# Design review: a minibinder against a DinB family protein

Target, a DinB family protein from Deinococci: MDPFLQGDVQGVDAQRSAWLRGLEHLEQVLARWTDGLDADGYWWTPADELNPIASLVRHIGGSSLRLLRYAQGTMPTDALRQEGAHDFDRTGTDGAAVYALCRDRLREVRQGLLALGPADYGLVREVGRKRVPVRTTIIVQHLLEHAHAHAGQVVVMRKLYDVLEGEAGVSRPAQRG

Starting minibinder, 67 residues: SFKEEMKKGLILAFDSDDDEDFKKGAKILKKLIKEKPSFREKLKKAVTKLMKEGYDIGELPDVDFDD

Co-folded model of the target and the binder:
Amino acid sequence: MDPFLQGDVQGVDAQRSAWLRGLEHLEQVLARWTDGLDADGYWWTPADELNPIASLVRHIGGSSLRLLRYAQGTMPTDALRQEGAHDFDRTGTDGAAVYALCRDRLREVRQGLLALGPADYGLVREVGRKRVPVRTTIIVQHLLEHAHAHAGQVVVMRKLYDVLEGEAGVSRPAQRG
Amino acid sequence: SFKEEMKKGLILAFDSDDDEDFKKGAKILKKLIKEKPSFREKLKKAVTKLMKEGYDIGELPDVDFDD
């Protein structure tokens, strides 16, 4: 069932429920479209200007966690922030390990969102090194919009990879259906 | 015709979020690639172009990279 149809998260206020349902949907899309992806597939791209799936999920995990830190009224560590310059590098590590780290980081984002409360929603935070003033709710909205936009790229990349490089007659079991 | 099957395959594979539609669409597109190998490159280029245009138009800023 699509997460938005499940309504409020039990014991969680309306604002956090909306955020958590959006994050749950993100996690489902990523799990669905990375399921069974092989090592070559994680780093495959049809053109140099398009990012492979491994780079996209690395960026989703890193960016989401960095944005959560800003939403909490803190700063990402220097190491976490500097990672961002390398999200889209194509020097290969194990793509499945990159996805696993993204999944772990999204779970950490979930916990951080649960720790926010109504007293945080209207607070103005400071985003980035230029300390741009942004309300907590807007930072989290951007976190979800940004991650979902990149997840859409993952879906298209996986579909194209399966069509162009997948073996005939071999299909992944449907997770949602 | 090839063009009719191509449209069917593209819609099922790329314009649906249903798993069975993707399986059907992918099968059609793979069959067409086998029939006309030049279609493989055309498909790759077409999807690449659409992703570039969509990404450039709707690119979201990422303030984490501002140093």
């Amino acid at each position: 069932m699509d997460p938005f149809l499940q309504g409020d998260v039990q014991g969680v206020d309306a604002q956090r429920s909306a955020w958590l349902r959006g994050l749950e949907h993100l996690e489902q899309v990523l799990a669905r479209w990375t399921d069974g992806l092989d090592a070559d597939g994680y780093w495959w791209t049809p053109a140099d200007e398009l990012n492979p799936i491994a780079s996209l999920v690395r960026h989703i995990g890193g960016s989401s966690l960095r944005l959560l830190r800003y939403a909490q009224g803190t700063m990402p560590t220097d190491a976490l922030r500097q990672e961002g310059a390398h999200d889209f590098d194509r020097t290969g590590t194990d793509g499945a390990a990159v996805y696993a780290l993204c999944r772990d980081r999204l779970r950490e984002v979930r916990q951080g969102l649960l720790a926010l409360g109504p007293a945080d929603y209207g607070l103005v935070r400071e985003v980035g090194r230029k300390r741009v003033p942004v309300r907590t709710t807007i930072i989290v909205q951007h976190l979800l919009e940004h991650a979902h936009a990149h997840a859409g790229q993952v879906v298209v990349m996986r579909k194209l990879y399966d069509v162009l490089e997948g073996e005939a007659g071999v299909s992944r079991p449907a997770q949602r259906g | 015709s090839f063009k009719e099957e191509m449209k069917k395959g593209l819609i099922l594979a790329f314009d649906s979020d249903d798993d069975e539609d993707f399986k059907k669409g992918a099968k059609i597109l793979k069959k067409l690639i086998k029939e006309k190998p030049s279609f493989r490159e055309k498909l790759k280029k077409a999807v690449t172009k659409l992703m570039k245009e969509g990404y450039d138009i709707g690119e979201l800023p990422d303030v984490d990279f501002d140093d």

The site centers on the target helix bearing Q153, V156, M157, K159, L160, D162, V163, L164 and E165, which mixes hydrophobic and charged side chains. The binder also meets target R32 and a loop containing P46, E49 and L50. Every structure and binding verdict here comes from computation, not experiment.

Each step applies replacements to the incumbent, the best design so far, initially the starting sequence. Replacements always name binder residues.

## The central helix and its flanks

Step 1 is D19E + F22Y + K30N + G54Y. In binder helix 2, D19 forms a salt bridge with target R32, F22 lies against K159, D162 and V163, and K30 touches V163 and hydrogen-bonds to the D162 backbone. G54 has no steady partner.

The variant ranks lower. E19 keeps the bridge, Y22 trades target V163 for W33 and a hydrogen bond to D162, and N30 bonds to the V163 backbone. Binder S16 and R40 lose their hydrogen bonds to the target, which may outweigh these gains.

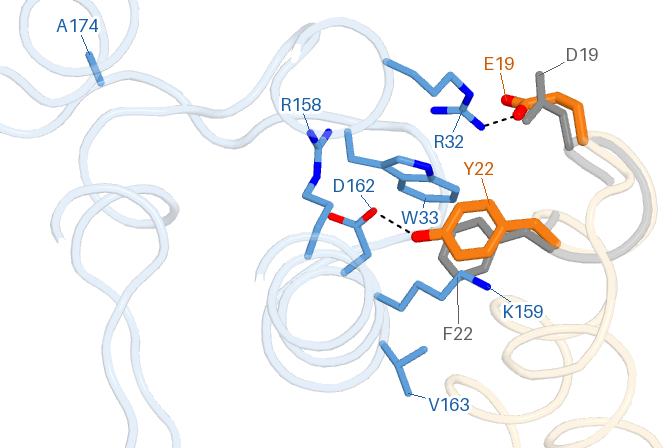
F22Y and D19E near target R32, W33 and D162, with old side chains gray, new ones orange and target residues blue. Throughout, dashed lines are the polar contacts of just the one model drawn; only those that persist from model to model count as bonds in the text.

Step 2 is F14H + D19N + R40K + L60N. F14, in helix 1, covers target K159 and L160, and D19 pairs with R32. R40, in helix 3, rests on target L164, hydrogen-bonds to its backbone and pairs with E165. L60 makes no lasting contact.

This is predicted to weaken binding greatly, and the binder moves. K40 keeps its salt bridge but loses the backbone bond, H14 loses the packing, and N19 holds target R32 without charge pairing. Any of these losses could contribute.

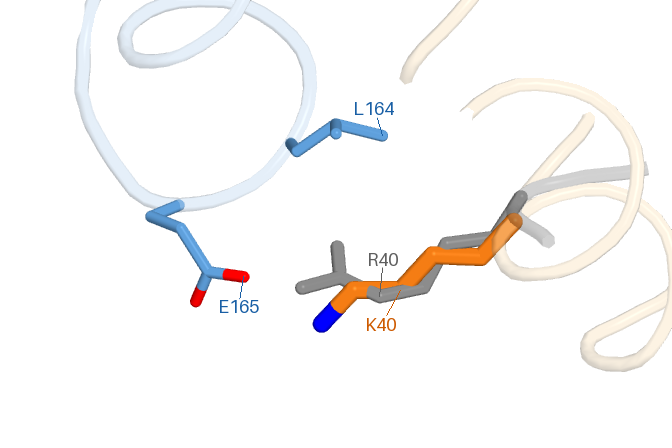
R40K beside target L164 and E165.

Step 3 makes F14R + D17E + R40A + Y55F. F14 and R40 hold the contacts just described; among loop residues, D17 is free and Y55 touches target Q153.

The design ranks far lower. In an altered pose, F55 still meets Q153, but R14 offers only a backbone hydrogen bond to K159 and A40 merely grazes L164. Stripping contacts from the central helix is the likely cost.

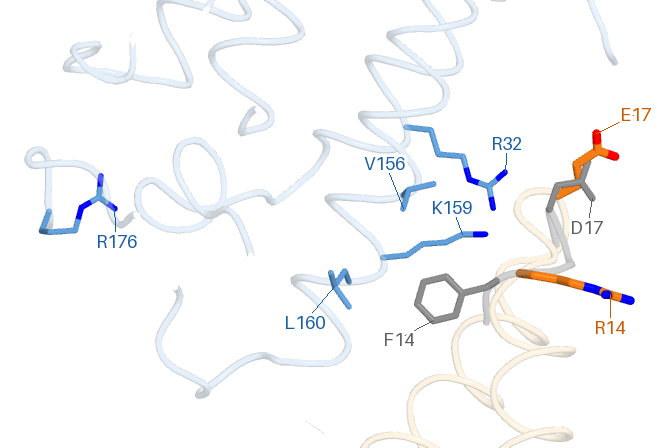
F14R and D17E with target R32, K159 and L160.

Step 4 tries A13V + K52Y + D66I + D67E. A13 hydrogen-bonds through its backbone to target K159, and K52 pairs with E49. In the binder's tail, D66 brushes target R129 and K130, while D67 is unengaged.

Binding is predicted to weaken. V13 adds packing and E67 pairs with target R129, but Y52 cannot keep the E49 bridge. Binder F14 and F22 also release L160 and V163, respectively, perhaps because valine crowds the area.

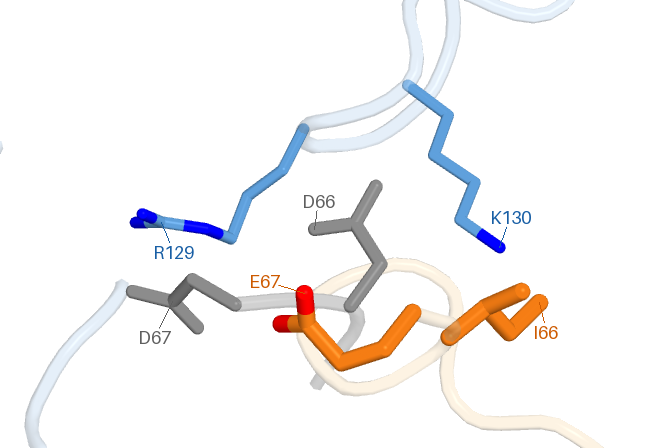
D67E and D66I near target R129 and K130, with the old binder laid onto the new pose.

Step 5 combines D19E + I33W + R40F + D62L. D19 and R40 bridge to target R32 and E165, I33 skims V163 and L164, and D62 has no steady partner.

By the model, the variant is much less likely to bind. No reliable pose emerges, so contacts cannot explain the result, though two new aromatic rings near target L164 might be hard to accommodate.

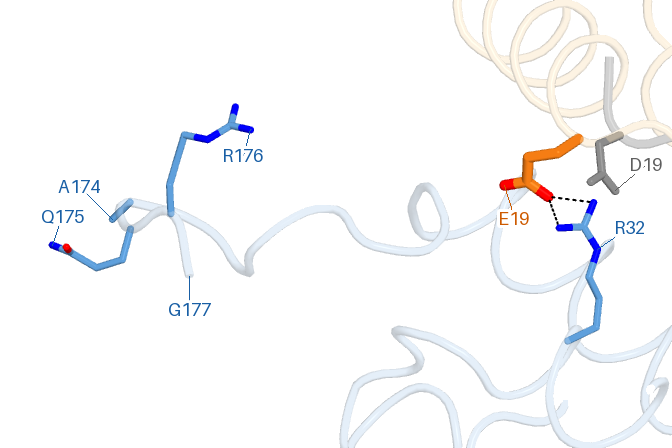
D19E with target R32 and the segment from A174 to G177.

## The end of the central helix and the outer surface

Step 6 is K30Q + L50M + E59G + P61A. K30 bonds to the target D162 backbone and touches V163. L50 and E59 lack steady contacts, and P61 grazes target H142.

The set is predicted to strengthen binding, and all four replacements enter the incumbent. Q30 hydrogen-bonds to the backbones of target D162, V163, G166 and A168, while the other new residues make no steady contact. An amide suits the exposed backbone where a helix ends, making Q30 the likeliest contributor, although it is not tested alone.

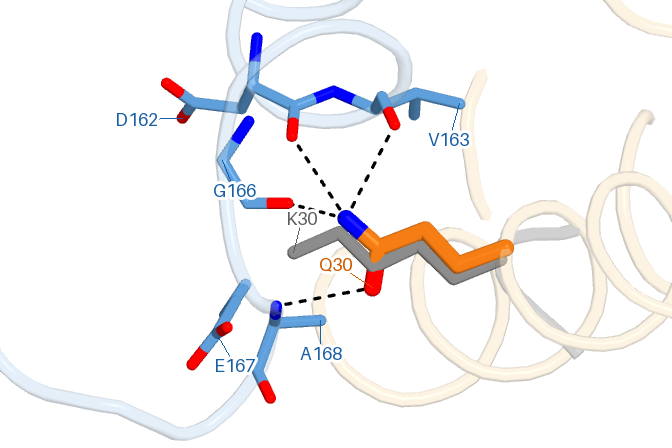
K30Q among target D162, V163, G166 and A168.

Step 7 introduces K27G + Q30R + L43V + M50F. K27 leans on target A168, Q30 holds its backbone network, L43 lightly meets L160, V163 and L164, and M50 is unengaged.

It ranks lower. F50 reaches target V156, but G27 loses A168, and R30 retains only the G166 bond from the network. Arginine may fit this helix end poorly, and glycine may loosen binder helix 2.

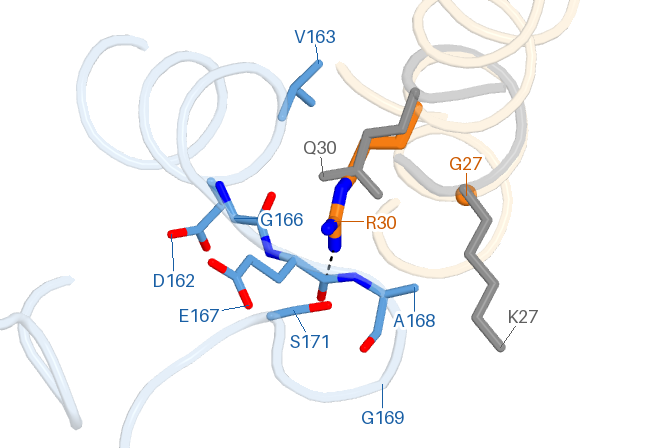
Q30R and K27G near target V163, G166, E167 and A168.

Step 8 is K23N + R40S + D62E + F65Y. K23 is free, R40 grips target L164 and E165, D62 brushes H142, and F65 sits on V127.

The combination is predicted to impair binding. N23 reaches target S171 and R172, E62 meets H59, and Y65 adds L67, R129 and H142. S40, however, gives up arginine's hydrogen bond and salt bridge, suggesting that peripheral gains cannot repay that loss.

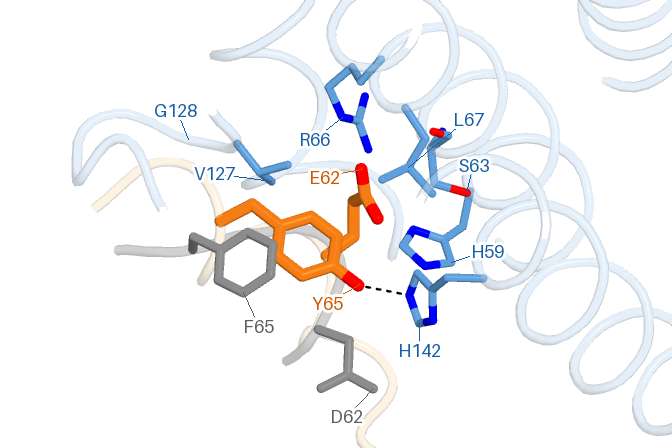
F65Y and D62E with target H59, L67, V127 and H142.

## Around target R32, W33 and K159

Step 9 makes F22Q + T48Y + L60M + D62L. F22 covers target K159, D162 and V163, T48 touches L50, L60 now meets F88 and H150, and D62 grazes H142.

The variant ranks far lower, and the model cannot place it with confidence. Losing the F22 ring or adding bulk at position 48 could be responsible, but there are no contacts to judge by.

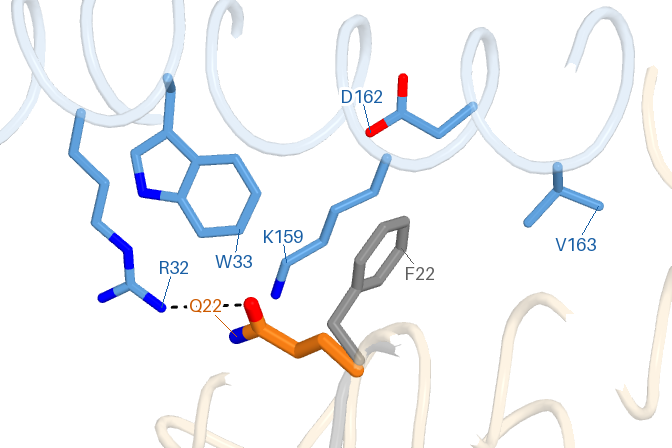
F22Q near target W33, K159, D162 and V163.

Step 10 pairs D19Q + A26K in helix 2. D19 bridges to target R32, while A26 scarcely reaches V163.

This is predicted to improve binding, and both replacements join the incumbent. Q19 exchanges the bridge for a hydrogen bond to the R32 backbone and lies against R32 and W33. K26 extends across target D162 and V163. Closer packing plausibly outweighs an exposed charge pair, though the two effects are not separated.

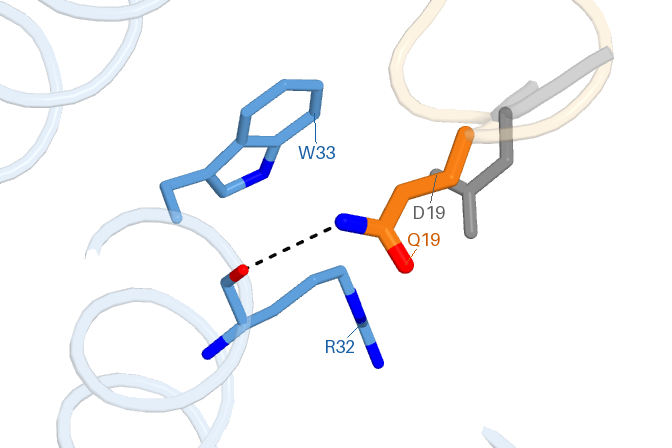
D19Q beside target R32 and W33.

Step 11 is A13D + K36Q. A13 makes its backbone bond to target K159, and loop residue K36 has no steady partner.

Predicted binding weakens sharply. D13 keeps the bond and Q36 stays free, but the binder repositions and K52 leaves target L50. The contacts explain little; a carboxylate may be poorly tolerated beside the binder's hydrophobic F14.

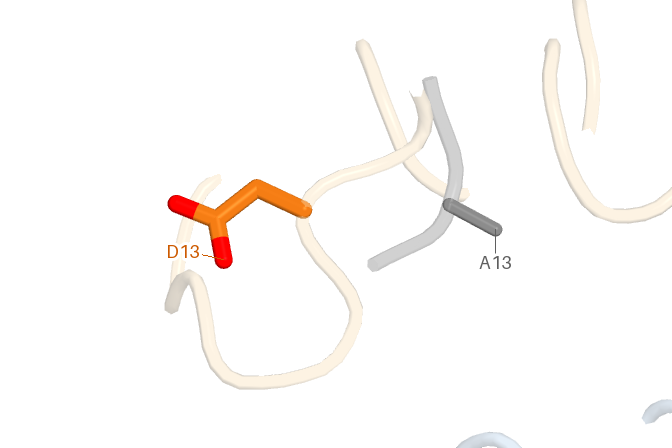
A13D, with the old binder laid onto the new pose.

Step 12 applies Q19D + K26A + M50L + D62N, restoring three starting residues. Q19 contacts target R32 and W33, K26 covers D162 and V163, M50 skims V156, and D62 is free.

The design ranks lower and sits differently. D19 regains the R32 bridge, but the packing from positions 19 and 26 largely disappears, which supports the reading of step 10.

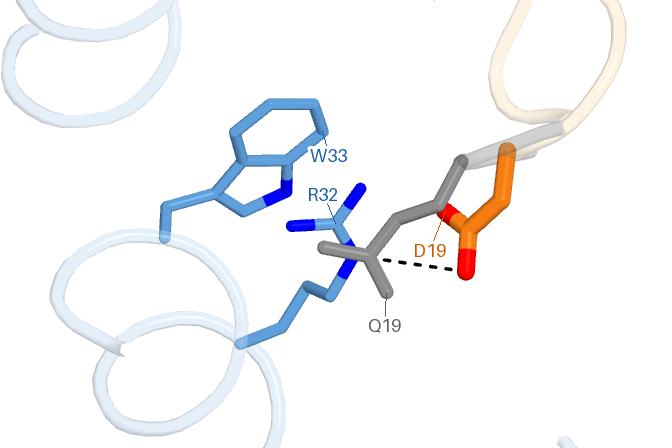
Q19D beside target R32 and W33.

## The V163 patch and the target loops

Step 13 is K26L + D67Y. K26 lies across target D162 and V163, and D67 now forms a salt bridge with R129.

The pair is predicted to be harmful. In a changed pose, L26 keeps the same partners, while Y67 leaves R129 for target L67 and H142. Lysine may suit acidic D162 better than leucine does, or the lost tail bridge may matter.

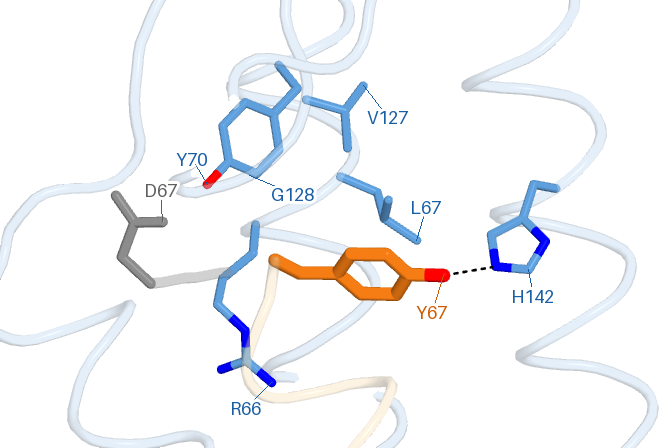
D67Y near target L67 and H142, with the old binder laid onto the new pose.

Step 14 combines A13D + Q30I + R40V + I57Y. A13 bonds to target K159, Q30 and R40 bond to the backbone at the central helix's end, and I57 touches A149.

By the model, binding becomes far less likely. The binder moves, I30 and V40 lack the polar groups for those bonds, and K52 loses its bridge to target E49. These losses probably contribute, as may D13, which also appears in step 11.

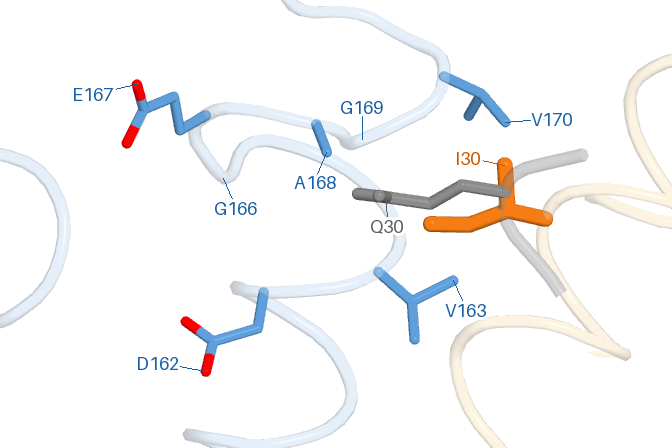
Q30I with target D162, V163, G166 and A168.

Step 15 tries F22L + I33E. F22 nestles among target W33, K159, D162 and V163, while I33 skims V163 and L164.

It ranks much lower. L22 makes only glancing contacts, and binder Q19 loses its packing against R32 and W33. Leucine seems unable to fill the ring's space, and E33 puts a charge beside hydrophobic residues; either could be costly.

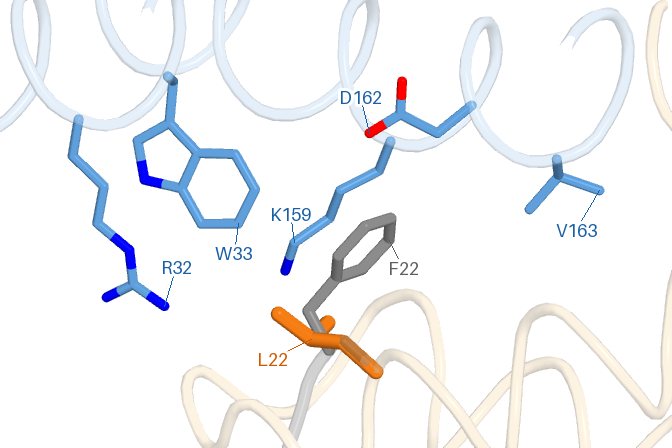
F22L among target R32, W33, K159, D162 and V163.

Step 16 is D17S + R40E + K52E + D62F. R40 and K52 pair with target E165 and E49, respectively; D17 and D62 have no steady partners.

The set is predicted to impair binding severely. The pose changes, and each new glutamate sits near the target glutamate its predecessor attracted. S17 and F62 remain unengaged, so repulsion is the likely reason.

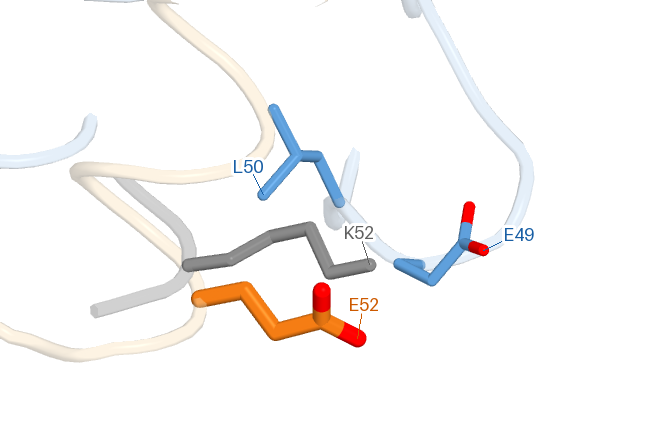
K52E beside target E49 and L50.

## The central helix from A149 to K159

Step 17 makes S16W + L32N. Loop residue S16 hydrogen-bonds through its backbone to target K159, and L32, in helix 2, has no lasting target contact.

The variant ranks far lower. W16 lies against target G152 and V155 but loses the K159 bond, while N32 stays out of the interface. Tryptophan may distort the loop, or asparagine may destabilize the binder's fold.

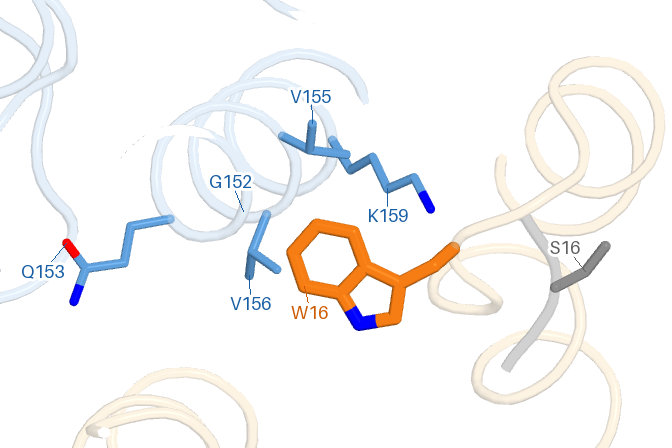
S16W near target G152, V155 and K159, with the old binder laid onto the new pose.

Step 18 is D15L + I57N. Loop residue D15 is unengaged, and I57, in helix 4, rests on target A149.

The pair is predicted to be harmless, ranking about level, and the incumbent stays. Neither new residue holds the target steadily. The A149 contact appears dispensable, or is offset by binder Y55 newly meeting target L50.

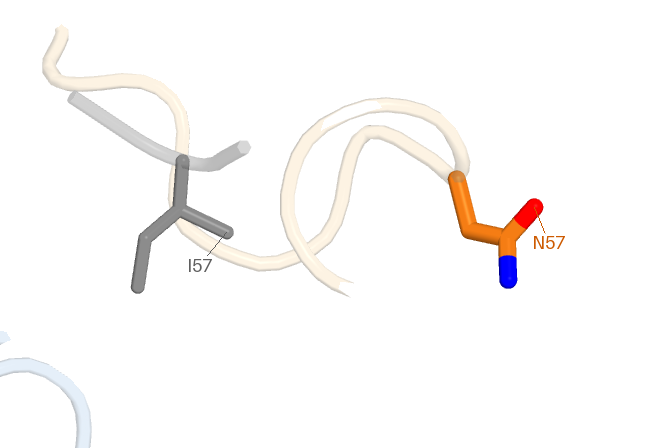
I57N, with the old binder laid onto the new pose.

## The whole interface

The best design is the incumbent from step 10: SFKEEMKKGLILAFDSDDQEDFKKGKKILQKLIKEKPSFREKLKKAVTKMMKEGYDIGGLADVDFDD

It carries D19Q + A26K + K30Q + L50M + E59G + P61A, ranks far higher than the start, and has a confidently predicted interface.

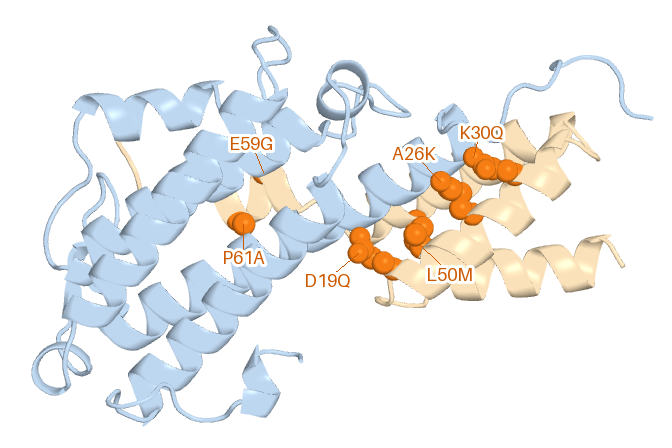
The final complex, with the target pale blue, the binder pale orange and side chains that differ from the start as orange spheres.

The predictions favor hydrophobic cover along the target's central helix, with polar anchors at its edges. Because replacements always come in groups, individual preferences are inferred. Binder F14 and F22 appear best as phenylalanines around target K159. Binder L29, V47 and M51 complete the cover, though they are never varied.

At the helix end, the model favors binder Q30 for backbone hydrogen bonds and R40 for target L164 and E165; every variant replacing R40 ranks lower. It also favors Q19 against target R32 and W33, K26 beside D162, K52 opposite E49, and small residues at binder positions 13 and 16, whose backbones meet K159.

The predictions argue against acids facing target E49 or E165, new negative charge beside the hydrophobic patch, and trading central anchors for contacts at the periphery.